# Tuning a nanobody against the PINIT domain of PIAS1

Our starting design is a nanobody that rests its three CDR loops and part of its framework against the PINIT domain of human PIAS1, an E3 SUMO-protein ligase.

Target: HLTSALHPVHPDIKLQKLPFYDLLDELIKPTSLASDNSQRFRETCFAFALTPQQVQQISSSMDISGTKCDFTVQVQLRFCLSETSCPQEDHFPPNLCVKVNTKPCSLPGYLPPTKNGVEPKRPSRPINITSLVRLSTTVPNTIVVSWTAEIGRNYSMAVYLVKQL

Starting binder: ELQLVESGGGLVQAGGSLTVSCAASGFPLDDHWTGWSRQAPGKERELVAMITNDGYTFYADTVEGRFTISRDNAKNTLYLQMNSLKPEDTAMYYCVALLPGEDPDSGEFDPYWGQGTQVTVSG

Here is the predicted structure of the unmutated complex.
Amino acid sequence: HLTSALHPVHPDIKLQKLPFYDLLDELIKPTSLASDNSQRFRETCFAFALTPQQVQQISSSMDISGTKCDFTVQVQLRFCLSETSCPQEDHFPPNLCVKVNTKPCSLPGYLPPTKNGVEPKRPSRPINITSLVRLSTTVPNTIVVSWTAEIGRNYSMAVYLVKQL
Amino acid sequence: ELQLVESGGGLVQAGGSLTVSCAASGFPLDDHWTGWSRQAPGKERELVAMITNDGYTFYADTVEGRFTISRDNAKNTLYLQMNSLKPEDTAMYYCVALLPGEDPDSGEFDPYWGQGTQVTVSG
Repeated sequence: HLTSALHPVHPDIKLQKLPFYDLLDELIKPTSLASDNSQRFRETCFAFALTPQQVQQISSSMDISGTKCDFTVQVQLRFCLSETSCPQEDHFPPNLCVKVNTKPCSLPGYLPPTKNGVEPKRPSRPINITSLVRLSTTVPNTIVVSWTAEIGRNYSMAVYLVKQL
Repeated sequence: ELQLVESGGGLVQAGGSLTVSCAASGFPLDDHWTGWSRQAPGKERELVAMITNDGYTFYADTVEGRFTISRDNAKNTLYLQMNSLKPEDTAMYYCVALLPGEDPDSGEFDPYWGQGTQVTVSG
């Protein structure tokens, strides 16, 4: 079982439960992204592997009978603030870019501001990366995360295997 | 510009074998999950076999052990070797590729289908 070896797991960081998903496994436990005040742009790499059972769970949940490809068992990438006072909502670091197995991961765009003087916000939500995941029990999946450092804020990342209810 | 063209269908006796192929143009097959589905008369389309971009294969229970999916990346062609054919395997066989959908924010992939090739298994 491969987890991120570049960053220590932070056992006190928790993400809020998602109401329409069951958690099946923590493929990468919540892990703090590195922050260094001397550099504005950050990049780090994470890795995880799937068990044969997890590969089967994902592959057997694929449904392409409709107009879309759906997976009821999914790999979700989540980001949050590195805060320990309560379970955290999804919250992207600034200028977040993600690659999974060297392929760009699509992320939500910025929404127009809802009020005068309010900066545009990027809706932060779990990212379904299932179609970018390598269904292999021997070759680890890699996630490269890049973002812009923000003074006074630290972020964490987690990767979950979930079942959509 | 994107195309999936199936070929190799035909009439075969029960217990026989047949290979169908799917030539792709406009995109590399090994960048995507690709596979085969089938639709028999009066039935819904059924996923038969899938091969991921990194080569992992999986099959419907009804064909596992009898069918083999493979890919030739140099020819950009997907194959389905069908052995020990049964009359129940009679169907239109469709090549499918999972391509990025029009909504990049969703993270979803849309199935892109070929025209199909008919396989008929007679007893």

Residues are numbered sequentially along each chain, not by an antibody scheme. Nonpolar binder side chains gather around the target's Met62, Ile64, Phe71 and Leu135, while binder aspartates pair with its Lys68, Lys103 and Arg134. All structures and outcomes here come from computation, with nothing measured in the laboratory. Each step alters the current lead, the best binder so far.

## 1. D54V, Y56R, D105F and F109S

The binder's Asp54 pairs with target Arg134, Tyr56 touches Val55 and Leu135, Asp105 meets Pro108 and Arg125, and Phe109 meets Cys69 and Ser131. What happens when all four change?

Predicted affinity falls sharply, and no reliable pose emerges. Removing a salt bridge and two aromatic contacts may be too much, though no single change can be blamed.

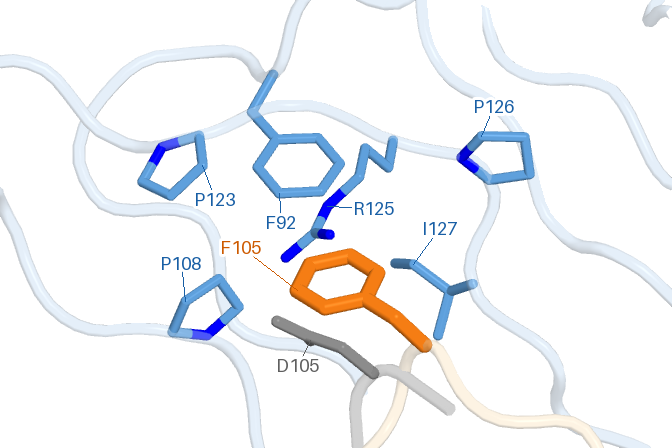
D105F, with the old binder overlaid on the new pose, shows the old side chain in gray, the new in orange, and target residues including Pro108 and Arg125 in blue. Here and below, any dashes link polar atoms that lie close in one sampled model; the text goes by what most predictions agree on, which may be fewer bonds.

## 2. L98N

The binder's Leu98, in CDR3, lies against target Met62 and Cys69. Can a polar residue of similar size stand in?

The change is computed to be strongly unfavorable, and the binder's placement becomes uncertain. An amide probably gives up water in this greasy spot without finding hydrogen-bond partners in return.

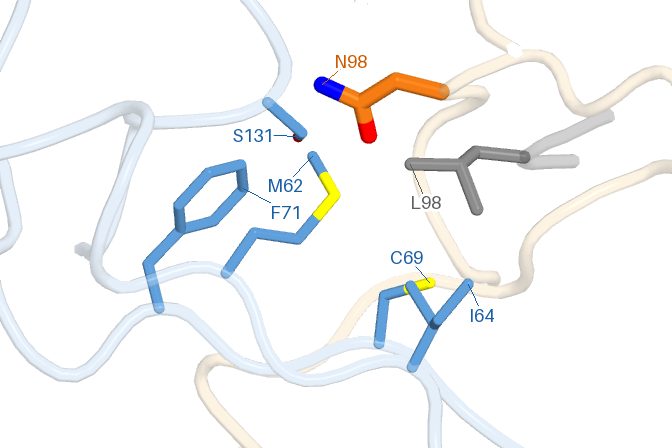
L98N beside target Met62, Ile64, Cys69 and Phe71.

## 3. W33Y, L98A and E108D

In CDR1, Trp33 covers target Met62, Phe71 and Leu135. In CDR3, Leu98 touches target Met62 and Cys69, and Glu108 grazes Lys68. How do three smaller side chains fare?

They come out behind in the prediction, without a dependable pose. Shrinking positions 33 and 98 plausibly leaves the hydrophobic patch poorly covered.

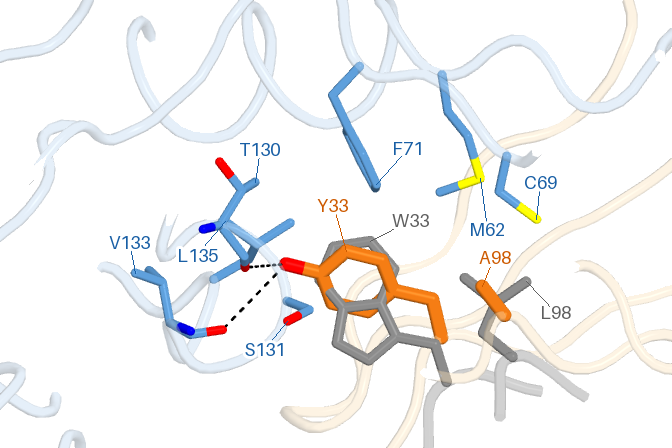
W33Y and L98A near target Met62, Cys69, Phe71 and Leu135.

## 4. F109M

Phe109 of CDR3 shares a backbone hydrogen bond with target Cys69 and leans on Ser131. What does methionine do here?

Predicted affinity rises greatly, and this becomes the current lead. Met109 keeps both contacts and also nestles against target Cys69 and Phe71. Elsewhere, binder Gly107 gains a hydrogen bond to target Ser131, while binder Asp31 loses its salt bridge to Lys103. A flexible chain probably fits this space better than a rigid ring.

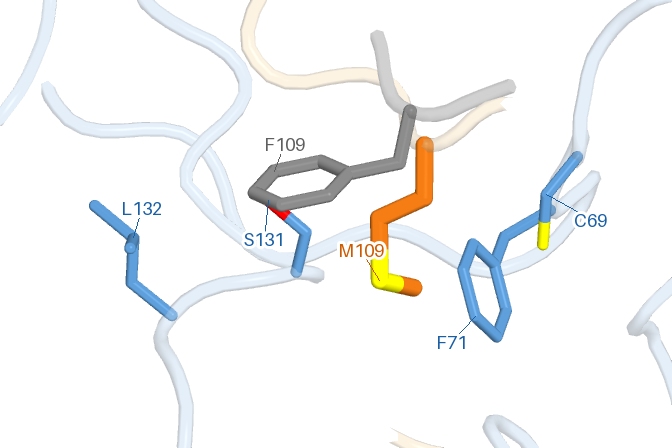
F109M among target Cys69, Phe71, Ser131 and Leu132.

## 5. D54E, P104S and P111V

The binder's Asp54 pairs with target Arg134, Pro104 skims target Ser106, and Pro111 rests on Ile64, Thr67 and Lys68. What follows from lengthening the acid and replacing both prolines?

The combination is computed to be unfavorable. Yet Glu54 keeps the salt bridge, and Val111 adds contact with target Cys69 and a backbone hydrogen bond to Thr67. Losing the prolines may loosen CDR3, where Gly107 gives up its bond to target Ser131.

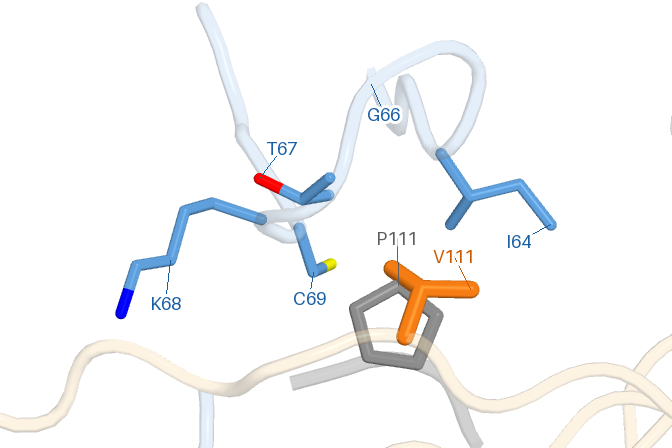
P111V beside target Ile64, Thr67, Lys68 and Cys69.

## 6. N53Q

Asn53, in CDR2, only brushes target Lys103. Does one more methylene matter?

It does: predicted affinity falls. Gln53 still hardly reaches the lysine, so its own contacts offer no explanation. Farther off, contacts rearrange, with binder Met109 no longer nestling against target Cys69.

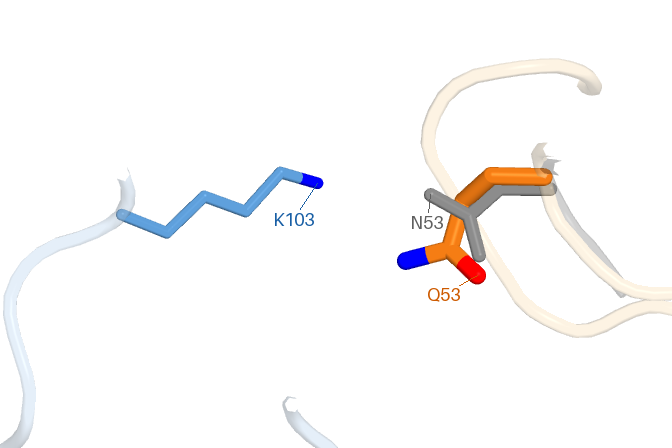
N53Q near target Lys103.

## 7. P100L

Pro100 sits in CDR3 with no lasting target contact. What difference does leucine make?

The prediction stays about level, and proline remains. Leu100 finds no steady partner either, so its extra hydrophobic surface presumably goes unused.

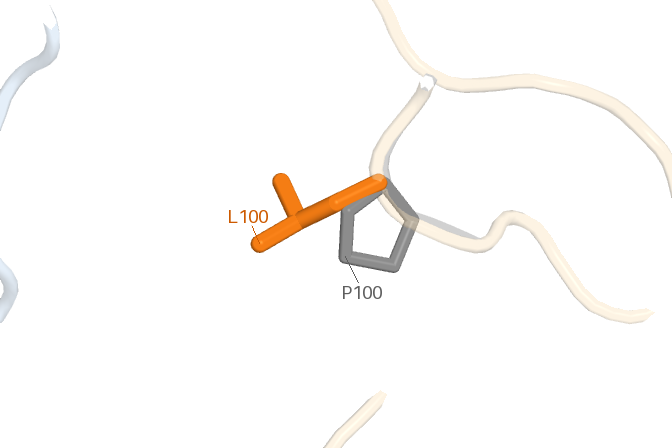
P100L, with no target residue near enough to show.

## 8. D54E, Y56F, G107N and P111V

In CDR2, Asp54 pairs with target Arg134 and Tyr56 touches Val55 and Leu135. In CDR3, Gly107 bonds to target Ser131 and Pro111 lies on Ile64, Thr67 and Lys68. Where does this set land?

It comes out ahead in the prediction, and all four changes enter the current lead. Asn107 keeps the Ser131 bond and adds hydrogen bonds to the backbone of target Ser106 and Asn128. Glu54 and Val111 behave as in step 5, while Phe56 merely grazes target Leu135. The asparagine's bonds are a plausible cause, but this step alone cannot establish that.

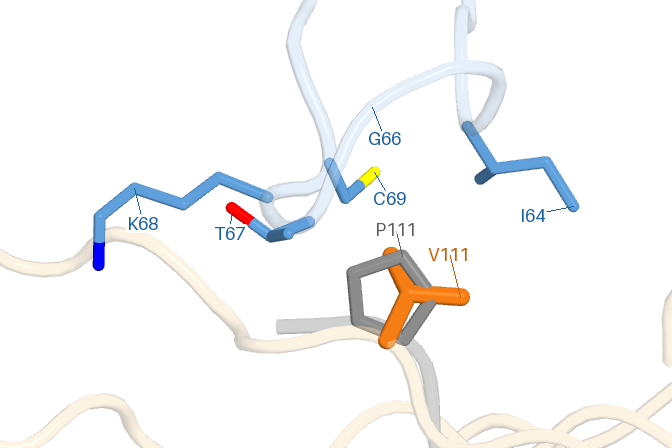
P111V with target Ile64, Gly66, Thr67, Lys68 and Cys69.

## 9. V96W, L98W, N107Q and D110W

Within CDR3, Val96 touches target Ile64, Leu98 touches Cys69, Asp110 pairs with Lys68, and Asn107 bonds to target Ser106, Asn128 and Ser131. What comes of three tryptophans and a longer amide?

Predicted affinity falls steeply. The pose shifts, and the binder's Trp33, Met50 and Phe58 all leave target Met62. The new rings find contacts, but the Lys68 salt bridge disappears and Gln107 retains only the Ser106 hydrogen bond. The added bulk probably pries the binder out of its seat.

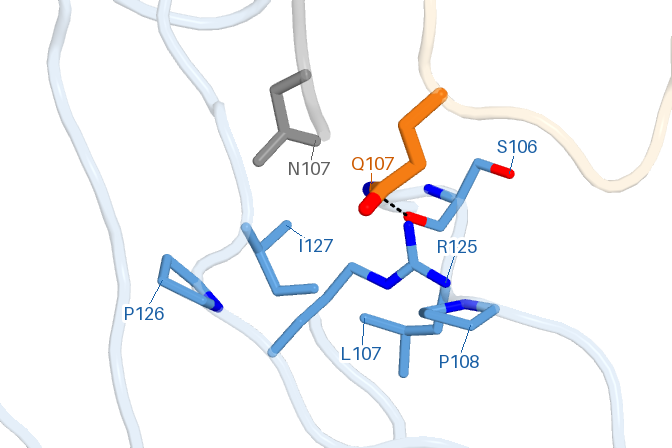
N107Q near target Ser106, Pro108 and Ile127, with the old binder overlaid on the new pose.

## 10. E108D

The binder's Glu108 touches target Lys68 but also lies near the like-charged Asp70. What does shortening it do?

The change is computed to be roughly neutral and is not kept. Asp108 still touches the lysine and escapes the nearby acid, suggesting that the repulsion costs little.

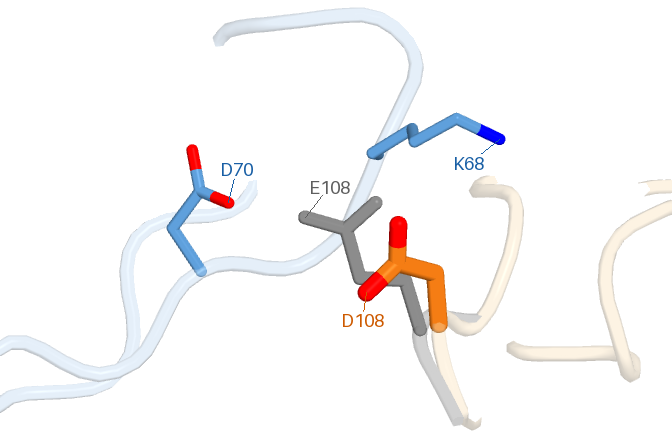
E108D beside target Lys68 and Asp70.

## 11. P28T, E102L, S106T and E108S

Pro28 in CDR1 and Glu102 in CDR3 have no stable target partners. Binder Ser106 makes a backbone hydrogen bond with the target's own Ser106, and binder Glu108 touches Lys68. How does the design respond to replacing all four?

Predicted affinity hardly moves, so the current lead stands. Thr28 and Leu102 stay unengaged, Thr106 keeps the bond, and Ser108 just brushes target Lys68. These side chains seem to contribute little.

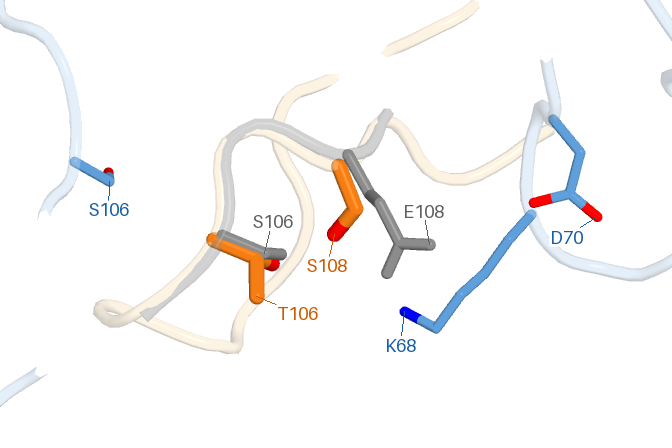
E108S and S106T with target Lys68, Asp70 and Ser106.

## 12. E54D, F56Y and V111P

The binder's Glu54 pairs with target Arg134, Phe56 grazes Leu135, and Val111 touches Ile64, Thr67, Lys68 and Cys69, with a backbone bond to Thr67. What if all three revert?

The reversal is computed to be favorable and becomes the current lead. Asp54 holds the salt bridge, Tyr56 regains target Val55 and Leu135, and binder Glu108 now pairs with Lys68. Pro111 gives up the backbone bond, perhaps repaying it with rigidity. Only G107N separates this design from that of step 4, so asparagine earns the credit for the predicted gain between them.

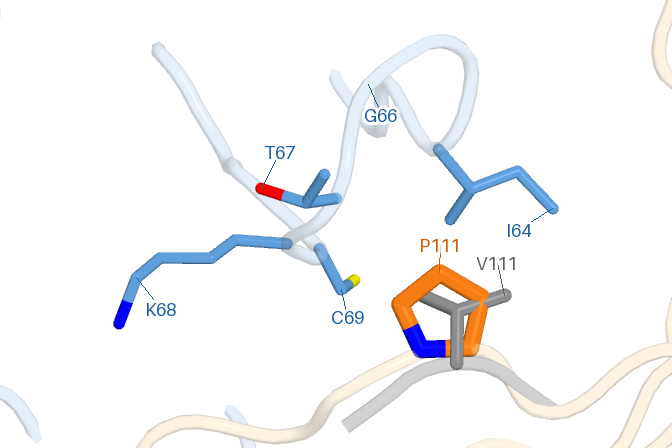
V111P against target Ile64, Thr67, Lys68 and Cys69.

## 13. P104S

Pro104, in CDR3, makes a backbone hydrogen bond to target Ser106. Does its ring matter?

The two designs come out about even in the prediction, and proline stays. Ser104 makes the same bond, which apparently has no need of the ring.

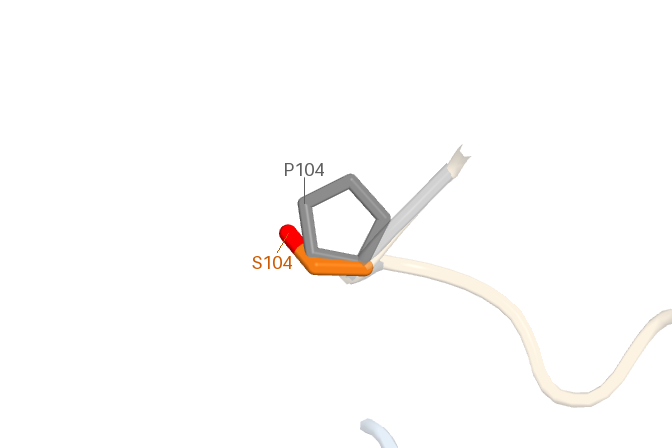
P104S, with no target residue close enough to draw.

## 14. F58Q, D105I and D110N

Phe58 of CDR2 rests on target Ser59 and Met62. In CDR3, Asp105 touches target Pro108 and bonds to the backbone of target Gly109, while Asp110 skims Thr67 and Lys68. What happens without this ring and these two charges?

The design comes out far behind in the prediction. Gln58 hydrogen-bonds to target Ser59 but leaves Met62, Ile105 makes only glancing contacts, and binder Asp54 loses its salt bridge. New polar contacts seemingly cannot cover these combined losses.

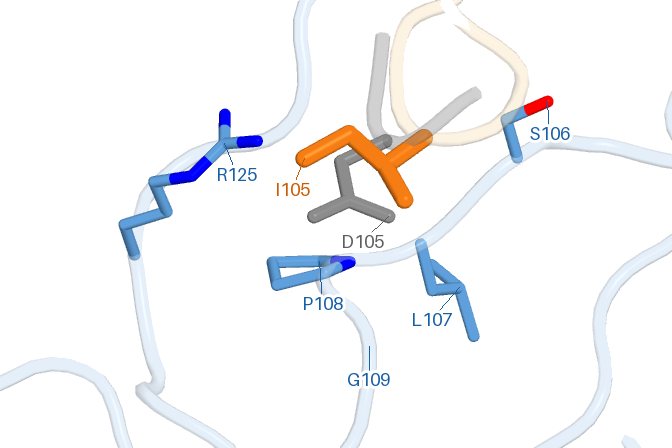
D105I near target Ser106, Pro108, Gly109 and Arg125.

## 15. F58M, P104S and M109R

The binder's Phe58 touches target Ser59 and Met62, Pro104 bonds to target Ser106, and Met109 sits against Cys69, Phe71 and Ser131. How does this trio, with its added positive charge, fare?

Predicted affinity is essentially unchanged, and the current lead stays. Met58 and Ser104 preserve their predecessors' contacts, while Arg109 retains only the backbone bond to target Cys69. The contacts do not explain why the lost packing carries no net cost, though arginine does share methionine's flexibility.

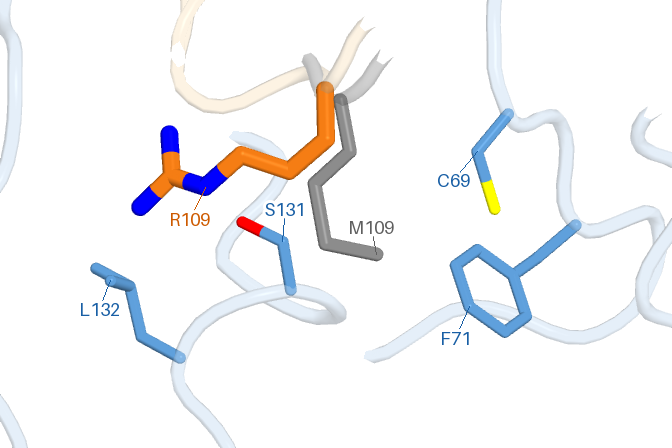
M109R among target Cys69, Phe71, Ser131 and Leu132.

## 16. L98F, S106Y, N107L and P111E

In CDR3, Leu98 touches target Ile64 and Cys69, and Pro111 touches Thr67 and Lys68. Binder Ser106 and Asn107 both bond to target Ser106, with Asn107 also reaching Asn128, Ser131 and Leu132. What does remodelling all four bring?

The set is computed to be highly unfavorable. The binder adopts a different pose, with Phe98 on target Cys69 and Phe71, Leu107 on Tyr21 and Pro126, and Glu111 on Lys68 and Cys69. Larger rings and the missing amide may together disrupt the loop's fit.

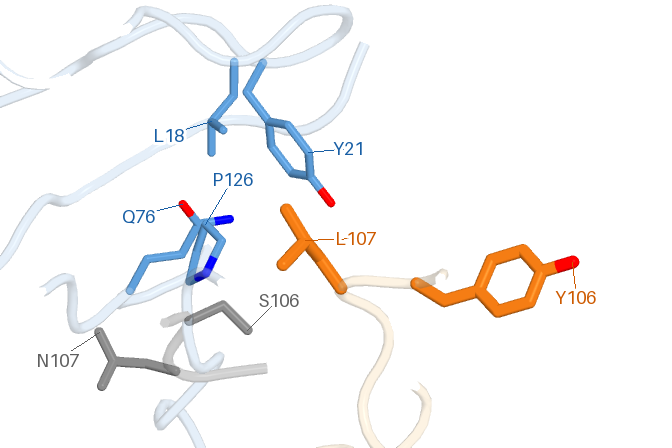
N107L and S106Y near target Leu18, Tyr21, Gln76 and Pro126, with the old binder overlaid on the new pose.

## What this target wants

The best design overall comes from step 12. It differs from the start by just F109M and G107N, comes out far ahead of it in the prediction, and has a confidently modelled interface.

Final binder: ELQLVESGGGLVQAGGSLTVSCAASGFPLDDHWTGWSRQAPGKERELVAMITNDGYTFYADTVEGRFTISRDNAKNTLYLQMNSLKPEDTAMYYCVALLPGEDPDSNEMDPYWGQGTQVTVSG

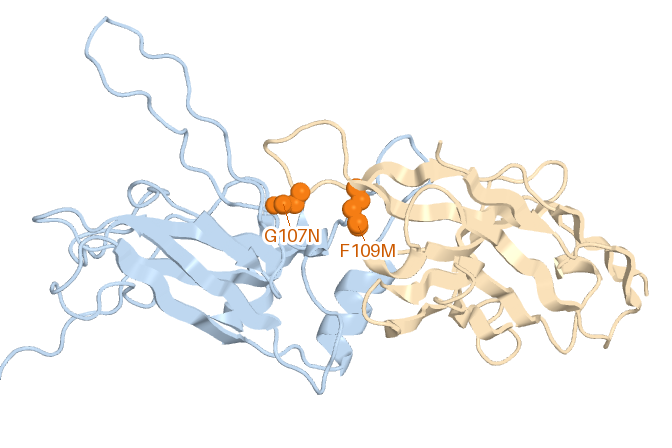
The whole final complex, with the target pale blue, the binder pale orange, and the side chains from F109M and G107N as orange spheres.

The predictions favor nonpolar cover for the target's Met62, Ile64, Cys69, Phe71 and Leu135. The binder supplies it through aromatic Trp33, Tyr56, Phe58 and Trp113, together with Leu47, Met50, Val96 and Leu98. Binder position 109 does better with flexible methionine than with phenylalanine, and position 107 favors asparagine, whose amide reaches the target's backbone. Around these, the binder's acidic Asp54 and Glu108 meet target Arg134 and Lys68, and Asp105 bonds to target Gly109.

The predictions discourage a polar residue at binder position 98 and glutamine at 53. They also disfavor combinations that crowd 96 and 98 with large rings or make 105 hydrophobic. Binder positions 28, 100, 102, 104, 106 and 108 each tolerate some substitution, but with no computed gain.